Interviewer: What kind of surface does this binder have to cover?

Designer: Mostly loops, with a short stretch of helix. Greasy and aromatic side chains sit among several arginines, with a few acids nearby. The target is lactam utilization protein lamB from leotiomyceta, and the binder is a 63-residue minibinder. Everything we discuss, structures and outcomes alike, is computed; nothing has been measured.

Interviewer: Here are the two starting sequences.
Target: MADQLVKKIEINVDCGEGFGRWKMGPDEELMPFIDTANIACGFHAGDPAMMVKMVRLCKKYGVKVGAHPGLPDLIGFGRRRMELDPHDVYCAVLYQVGALKAILDAEGVPLIHIKPHGELGMWTMRDPAILRACLDAIKPYGVPVYCADNPLHREICAEYGVPFQKEVYVDINYDAEGGLLPVSKSKMATPEDCANRLTSIALEDSVEDIDGIMRKVGLNGEPFGICLHSDMPTVLDNVKAVRKAVDEANAKRGFTA
Starting binder: NDYLTEEELVDKAQEAVDKQEETGEPLSDEENSKYMREVRFYFNHFDLSEETMEEVIALLERL

Backbone model:
């Protein structure tokens, strides 16, 4: 299980968030700079045609594919709290990952991980029953779950035998308790901010909080990945700066391509 | 770089509708996507009032 964790730092970005005629984020322009795409599975964003398009795009650029299941709230983009029983969450995650898996199989592309989106992801960080429901749906696929580091995932993923790939964000701020601040409460990061935060986390296990005070992140040498918000106005410049910083940090940490 | 207020977000959605009505033609997919992408950014990341969300959605449905 731990052998499925990615030891070098990799960049993942949410992709395929368009729906119908709408394009969301610069999906193709991001591909040269990312390691993995989290493909929306049709509930919070995306649709079947978009999912096929994104799998083919990732295949074209050699980008690895993860599933990005979310709550069934297209209008709210999966960010609003919903009243669902744990079983309904299980079914929603299983259905969405299953849909993407079928497309992946048709295209000959492996599923590499599963990363719950938005409120679903946040909900799993605070509610053990919801996390267990998600892991029940995830475990059959035999891949890691991706999430920001938290005590609940550390405990319950280990219980389930599901590898837990920890993630950090560099395009939003951290609070005084070492938690992530939402975009609405963060200062808009520059590409240089993103790169400096990456380097600080990777090399010193620390990050400057919103008040300018250095905080220990607490990864303690464990593997982690970087997620960038693809809907940030500066995402293309952010990912280029972070790509460079990640490559440099990986080299300093003894990893090669 | 300050984020838009709720009033400014509504104004942005209204701007898209006004442009479509002025030309009598649907916005191009590229231009429509730029408006929708910006609106979705706020829906994803901000705790917008129910009134603002309903008004923006009503405007977007006219596109």
């Amino acid at each position: 299980m731990a052998d499925q964790l990615v030891k070098k730092i990799e960049i993942n970005v949410d992709c395929g968030e368009g729906f119908g005629r709408w394009k969301m984020g610069p999906d193709e322009e991001l591909m040269p700079f990312i390691d993995t795409a989290n493909i929306a599975c049709g509930f919070h964003a995306g649709d079947p045609a978009m999912m096929v398009k994104m799998v083919r795009l990732c295949k074209k650029y050699g980008v690895k594919v993860g599933a990005h299941p979310g709550l069934p709230d297209l209008i709210g983009f999966g960010r609003r709290r919903m009243e669902l029983d744990p079983h309904d969450v299980y079914c929603a995650v299983l259905y969405q990952v299953g849909a993407l898996k079928a497309i992946l199989d048709a295209e000959g592309v492996p599923l590499i991980h599963i990363k719950p989106h938005g409120e679903l992801g946040m909900w799993t960080m605070r509610d053990p029953a919801i996390l267990r429901a998600c892991l029940d749906a995830i475990k059959p696929y035999g891949v890691p779950v991706y999430c920001a580091d938290n005590p609940l995932h550390r405990e319950i993923c280990a219980e389930y035998g599901v590898p837990f790939q920890k993630e950090v964000y560099v395009d939003i701020n951290y609070d005084a308790e070492g938690g992530l601040l939402p975009v609405s409460k963060s200062k808009m990061a520059t590409p240089e901010d993103c790169a400096n935060r990456l380097t600080s986390i990777a090399l010193e296990d620390s990050v400057e909080d919103i008040d300018g005070i250095m905080r220990k992140v607490g990864l303690n040498g464990e593997p982690f990945g970087i997620c960038l918000h693809s809907d940030m106005p500066t995402v293309l410049d952010n990912v280029k700066a972070v790509r460079k910083a990640v490559d440099e940090a990986n080299a300093k940490r003894g990893f090669t391509a | 770089n300050d984020y838009l207020t709720e009033e400014e977000l509504v104004d942005k959605a209204q701007e898209a509708v006004d442009k479509q009505e002025e030309t009598g033609e649907p916005l191009s997919d590229e231009e429509n996507s730029k408006y929708m992408r910006e609106v979705r950014f706020y829906f994803n990341h901000f705790d917008l009032s129910e009134e603002t969300m309903e008004e923006v959605i009503a405007l977007l449905e006219r596109l």

Designer: On the target, the patch includes Glu17, Arg21, Trp22 and Met24, then Ile75, Phe77 and Arg79 to Arg81, and finally Val183, Met188, Asp231 and Met232. The starting binder has no confidently predicted pose, so its contacts can't be read yet.

Interviewer: The first step pairs Y3M, in the binder's N-terminal loop, with F41D, in its helix 2. Do they make it a weaker binder?

Designer: Yes, weaker, by prediction, so the start remains the running best. Neither version has a dependable pose, so no contact explains it. Asp41 does swap a large aromatic for a charge, which may suit a greasy surface poorly, but the two mutations aren't separated.

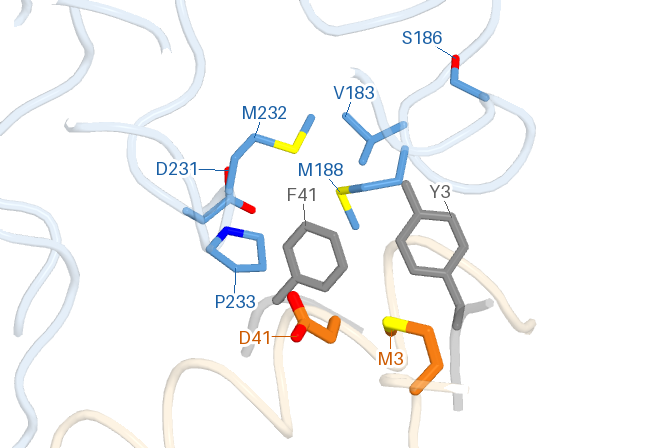
Y3M and F41D, with old side chains gray, new ones orange and target residues, including Val183, Met188 and Asp231, blue. Dashes in these pictures mark polar contacts in a single prediction; the description keeps to bonds found in a majority of the models.

Interviewer: Would you expect L27A, which trims a loop leucine just before helix 2, to help the binder engage the target?

Designer: No, predicted engagement seems unaffected, and the running best stays. With no reliable pose before or after, the contacts can't say why.

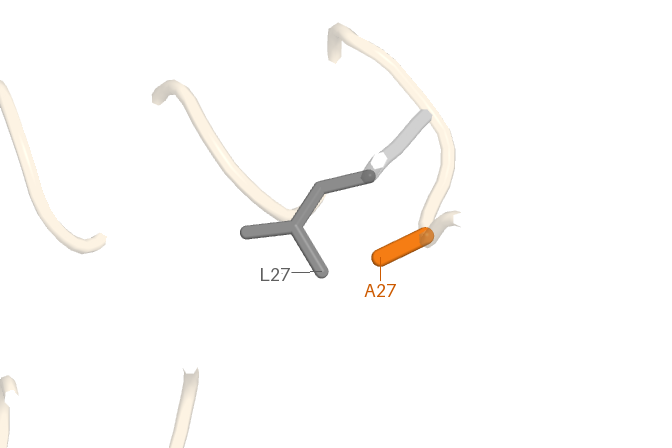
L27A, with no target residue close enough to be drawn.

Interviewer: Now Y3E, F41Y and I57M together, the last of these in helix 3. Is this variant predicted to bind more strongly?

Designer: No, it appears to bind more weakly, and it is set aside. Again there is no trustworthy pose to consult. Tyr41 keeps the aromatic ring and adds a polar hydroxyl, but any of the three mutations could be responsible.

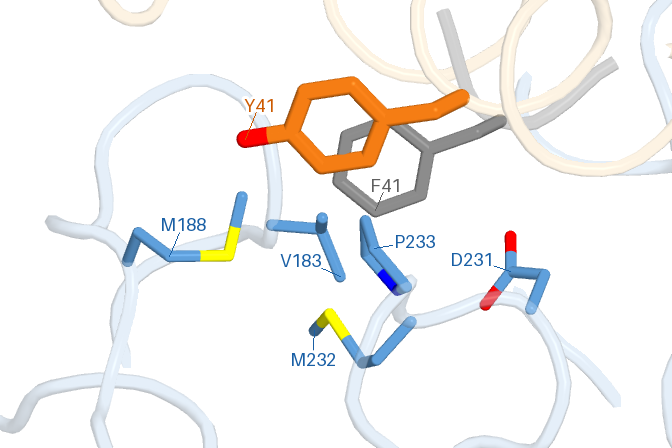
F41Y beside target residues Val183, Met188, Asp231 and Met232.

Interviewer: Take Y3E alone, then. Does it make a weaker binder?

Designer: No, predicted binding is unchanged, and the running best stays. So Y3E by itself doesn't account for the previous loss, which points to F41Y, I57M or the combination. The pose is still too uncertain to show what residue 3 touches.

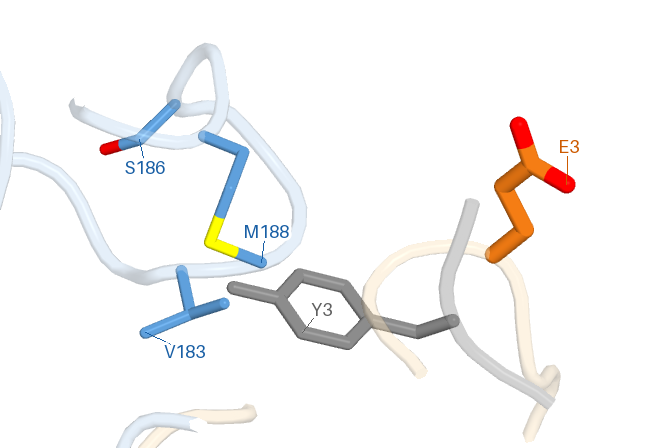
Y3E beside target residues Val183, Ser186 and Met188.

Interviewer: Would you expect R37A, F41I and F43R, all in helix 2, to help?

Designer: No, they are predicted to hinder engagement, and the running best is kept. The set removes one positive charge, adds another and costs two aromatic rings. Without a confident pose, the loss can't be assigned to any one of them.

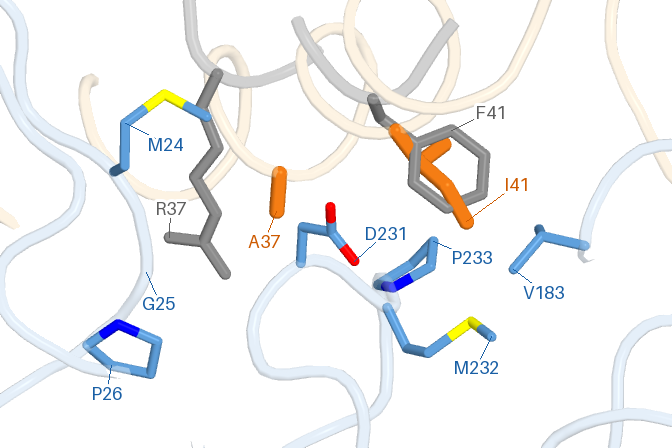
F41I and R37A, with target residues including Met24, Val183, Asp231 and Met232.

Interviewer: Is the variant with V39A, in helix 2, and I57V, in helix 3, predicted to bind more strongly?

Designer: Yes, far more strongly, and it becomes the running best. It also brings the first confident pose. Val57 packs against the target's Ile75 and Arg80, while Ala39 has no steady target contact. A small greasy side chain plausibly suits Ile75, but the gain belongs to the pair.

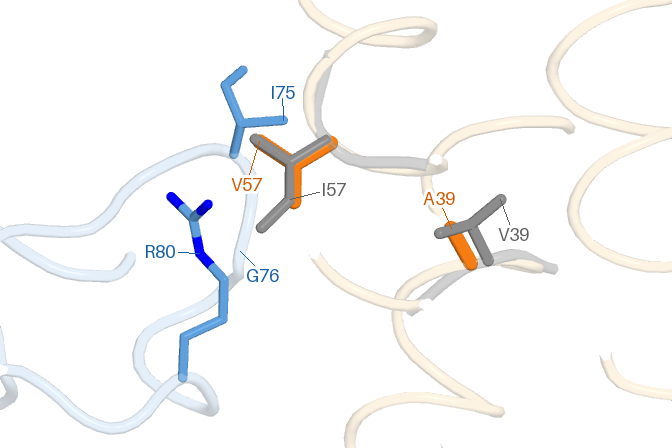
I57V and V39A, with the old binder laid onto the new pose and target residues Ile75, Gly76 and Arg80 drawn.

Interviewer: With that carried forward, do R37Y, F41V and E61Y make it a weaker binder?

Designer: Yes, much weaker, by prediction, and the confident pose disappears. The running best stays. In it, Arg37 hydrogen-bonds to the backbone of the target's Lys23 and packs on Met24, Phe41 packs on Asp231, and Glu61 packs on Ile75. Tyrosine can't replace arginine's charge, and valine is smaller than phenylalanine, but the three effects can't be told apart.

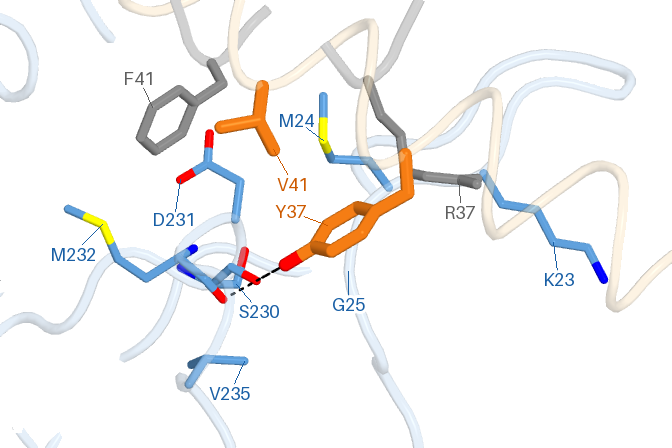
R37Y and F41V beside target residues Lys23, Met24, Asp231 and Met232.

Interviewer: Would you expect N1Q, at the very start of the chain, to help engagement?

Designer: No, it should hinder it, so it isn't carried forward. Asn1 has no steady contact, whereas Gln1 packs on the target's Met188. Elsewhere, though, the binder's His45 loses a backbone-to-backbone hydrogen bond with Val183. That loss may outweigh the new contact.

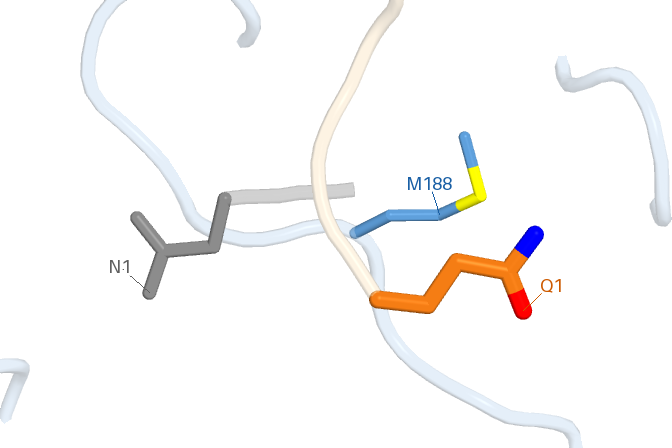
N1Q beside target residue Met188, with the old binder laid onto the new pose.

Interviewer: Is the variant with R40P, in helix 2, and E54A, in helix 3, predicted to bind more strongly?

Designer: No, it appears to bind far more weakly, and the running best stays. Arg40 had hydrogen-bonded to the backbone of Glu17 and packed on Met24 and Phe77; Pro40 packs on Trp22 and Met24. Glu54 had a salt bridge with Arg80, and Ala54 has no steady contact. The whole pose shifts, and the binder's Asp29 loses its salt bridge with Arg21. Proline tends to disrupt helices, which may contribute, though E54A is a suspect too.

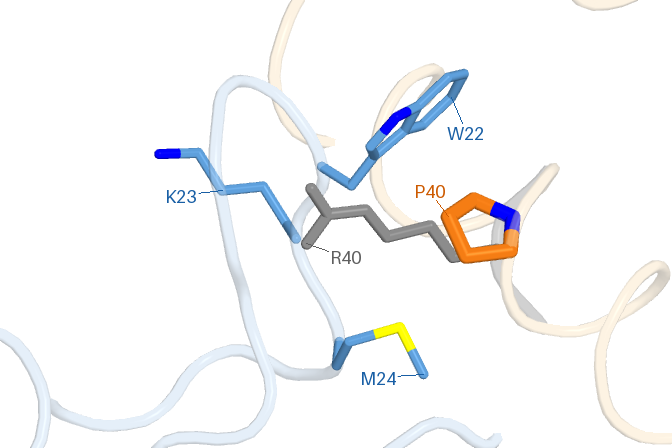
R40P beside target residues Trp22, Lys23 and Met24, with the old binder laid onto the new pose.

Interviewer: Now M36F in helix 2, with E50Q and E54D in helix 3. Do they make a weaker binder?

Designer: No, a plainly stronger one, by prediction, and it becomes the running best. Met36 packs only on the target's Trp22; Phe36 reaches Trp22, Met24 and Ile75. Gln50 gains a hydrogen bond to the backbone of Arg81, and Asp54 keeps the salt bridge with Arg80. The broader greasy contact at 36 probably helps, but the three share the credit.

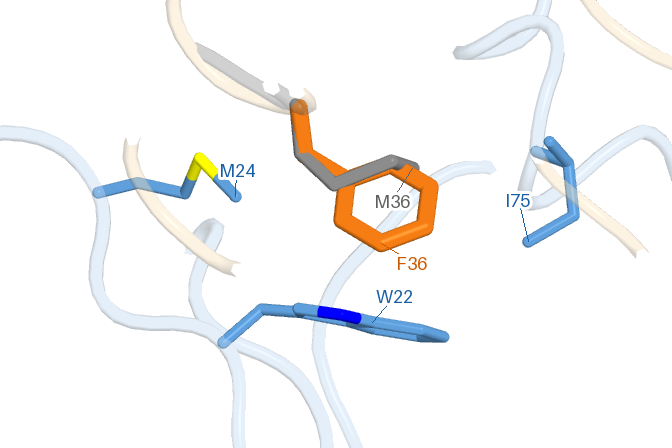
M36F beside target residues Trp22, Met24 and Ile75.

Interviewer: Would you expect D29A, in helix 2, and E61K, in helix 3, to help this binder?

Designer: No, they should hinder it badly. The confident pose is lost, and the running best stays. There, Asp29 packs on and forms a salt bridge with the target's Arg21, and Glu61 packs on Ile75. Alanine has no charge to offer Arg21, a likely part of the loss, though E61K isn't tested apart.

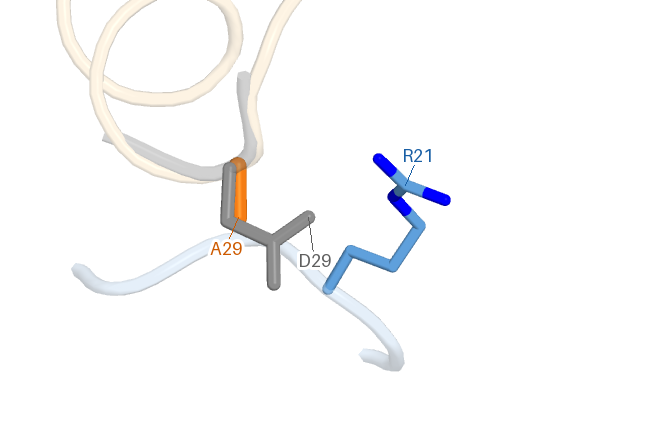
D29A beside target residue Arg21, with the variant laid onto the earlier design's pose.

Interviewer: Is the variant with Y3E, R40P and E61D predicted to bind more strongly?

Designer: No, far more weakly, again with no confident pose, so it is dropped. In the running best, Tyr3 packs on Val183, Arg40 hydrogen-bonds to the backbone of Glu17 and packs on Met24 and Phe77, and Glu61 packs on Ile75. Proline inside helix 2 is again a plausible culprit, but not an isolated one.

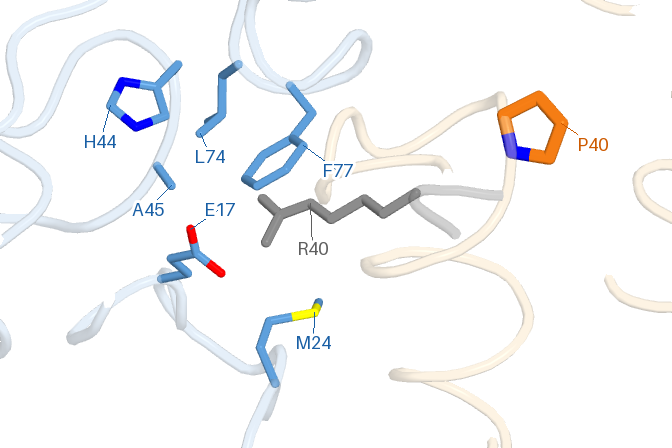
R40P, with the variant laid onto the earlier design's pose and target residues including Glu17, Met24 and Phe77 drawn.

Interviewer: Do P26A, in the loop before helix 2, F36Y and D54Y make a weaker binder?

Designer: Yes, much weaker, by prediction, and the pose is lost once more. The running best stays. Pro26 has only a marginal contact with Arg21, but Phe36 packs on Trp22, Met24 and Ile75, and Asp54 pairs with Arg80. Tyr54 gives up that negative charge, which may matter most, though the set can't prove it.

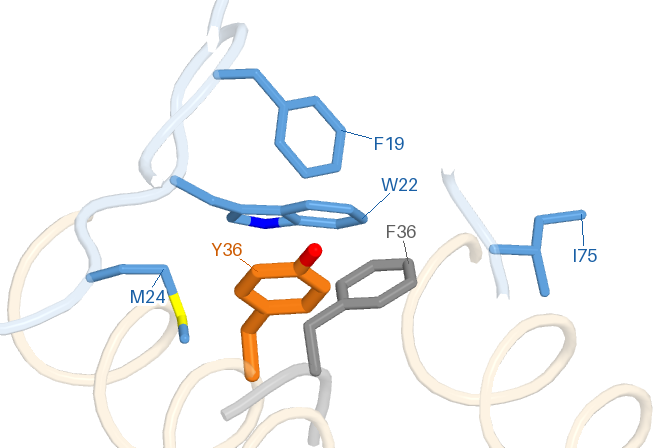
F36Y beside target residues Phe19, Trp22, Met24 and Ile75.

Interviewer: N1Q comes up again, now on the newer running best. Would you expect it to help?

Designer: No, predicted engagement seems unaffected, and the running best is kept. Asn1 only grazes the target's Lys187, and Gln1 has no steady contact, so little is at stake here.

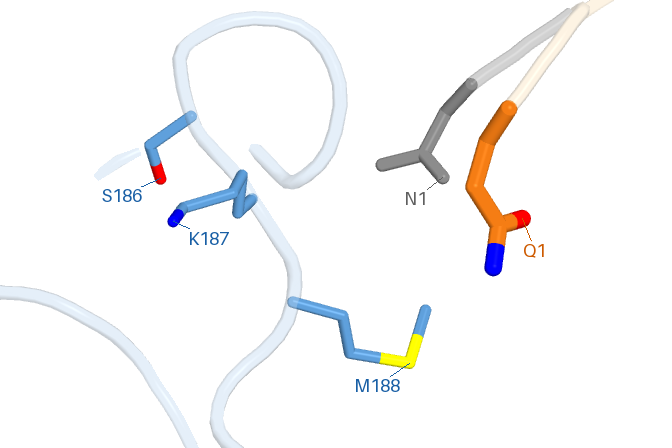
N1Q beside target residues Ser186, Lys187 and Met188.

Interviewer: Is the N32S variant, a single mutation in helix 2, predicted to bind more strongly?

Designer: Yes, plainly more strongly, and it becomes the running best. Asn32 hydrogen-bonds to and packs on the target's Trp22. Ser32 keeps both and adds a hydrogen bond to Arg21, while the binder's Phe36 also gains packing on Phe19. The smaller polar side chain may simply fit better.

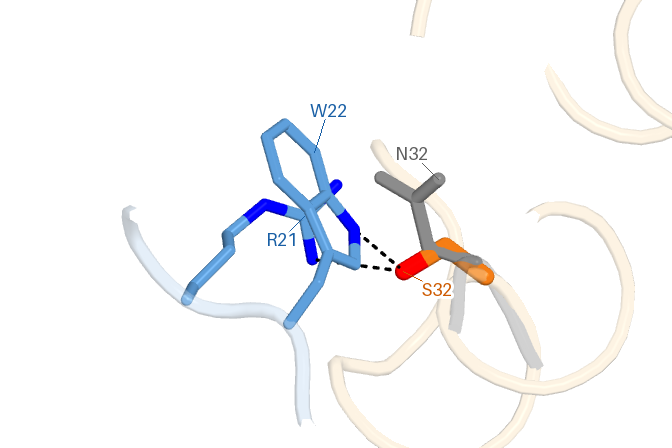
N32S beside target residues Arg21 and Trp22.

Interviewer: So where does the design end up?

Designer: The N32S variant is the overall best, predicted to be far better than the start and with a confident interface. Whether it really binds is unknown.
Final binder: NDYLTEEELVDKAQEAVDKQEETGEPLSDEESSKYFREARFYFNHFDLSQETMDEVVALLERL

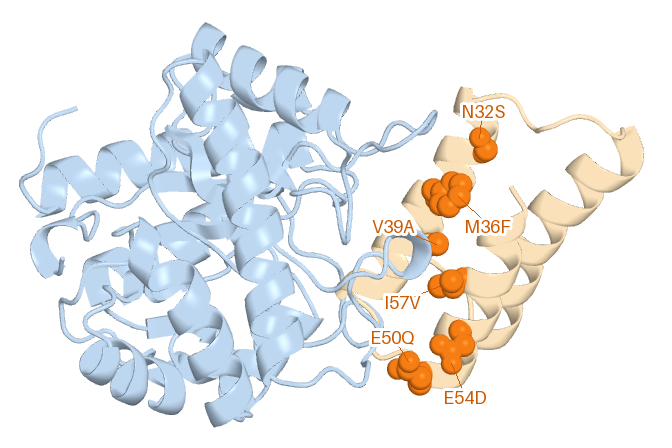
The whole final complex, target pale blue and binder pale orange, with the side chains that differ from the start as orange spheres.

Interviewer: What does this target want from a binder?

Designer: The predictions favor a helix 2 that carries most of the interface. Position 36 wants a large greasy side chain: phenylalanine arrives in a winning set, tyrosine in a losing one. Position 41 seems to want phenylalanine, since aspartate, tyrosine, isoleucine and valine all appear in losing sets, though never alone. Position 32 favors a small polar serine, the one gain pinned to a single mutation.

Charge matters around the target's arginines. The models favor an acid at 29 facing Arg21 and another at 54 facing Arg80, where glutamate and aspartate both keep the salt bridge. Arginines at 37 and 40 also look worth keeping; in the final model, Arg40 forms a salt bridge with Glu17. In helix 3, valine at 57 packs on Ile75 and Arg80, and glutamine at 50 hydrogen-bonds to the backbone of Arg81.

What to avoid is proline at 40, present in two large losses, and stripping the acids from 29 or 54, though other mutations came along each time. The ends and loops look more forgiving, with doubts: N1Q is worse on one background and neutral on another, while Y3E and L27A are neutral alone, but only on the start, where no pose was confident.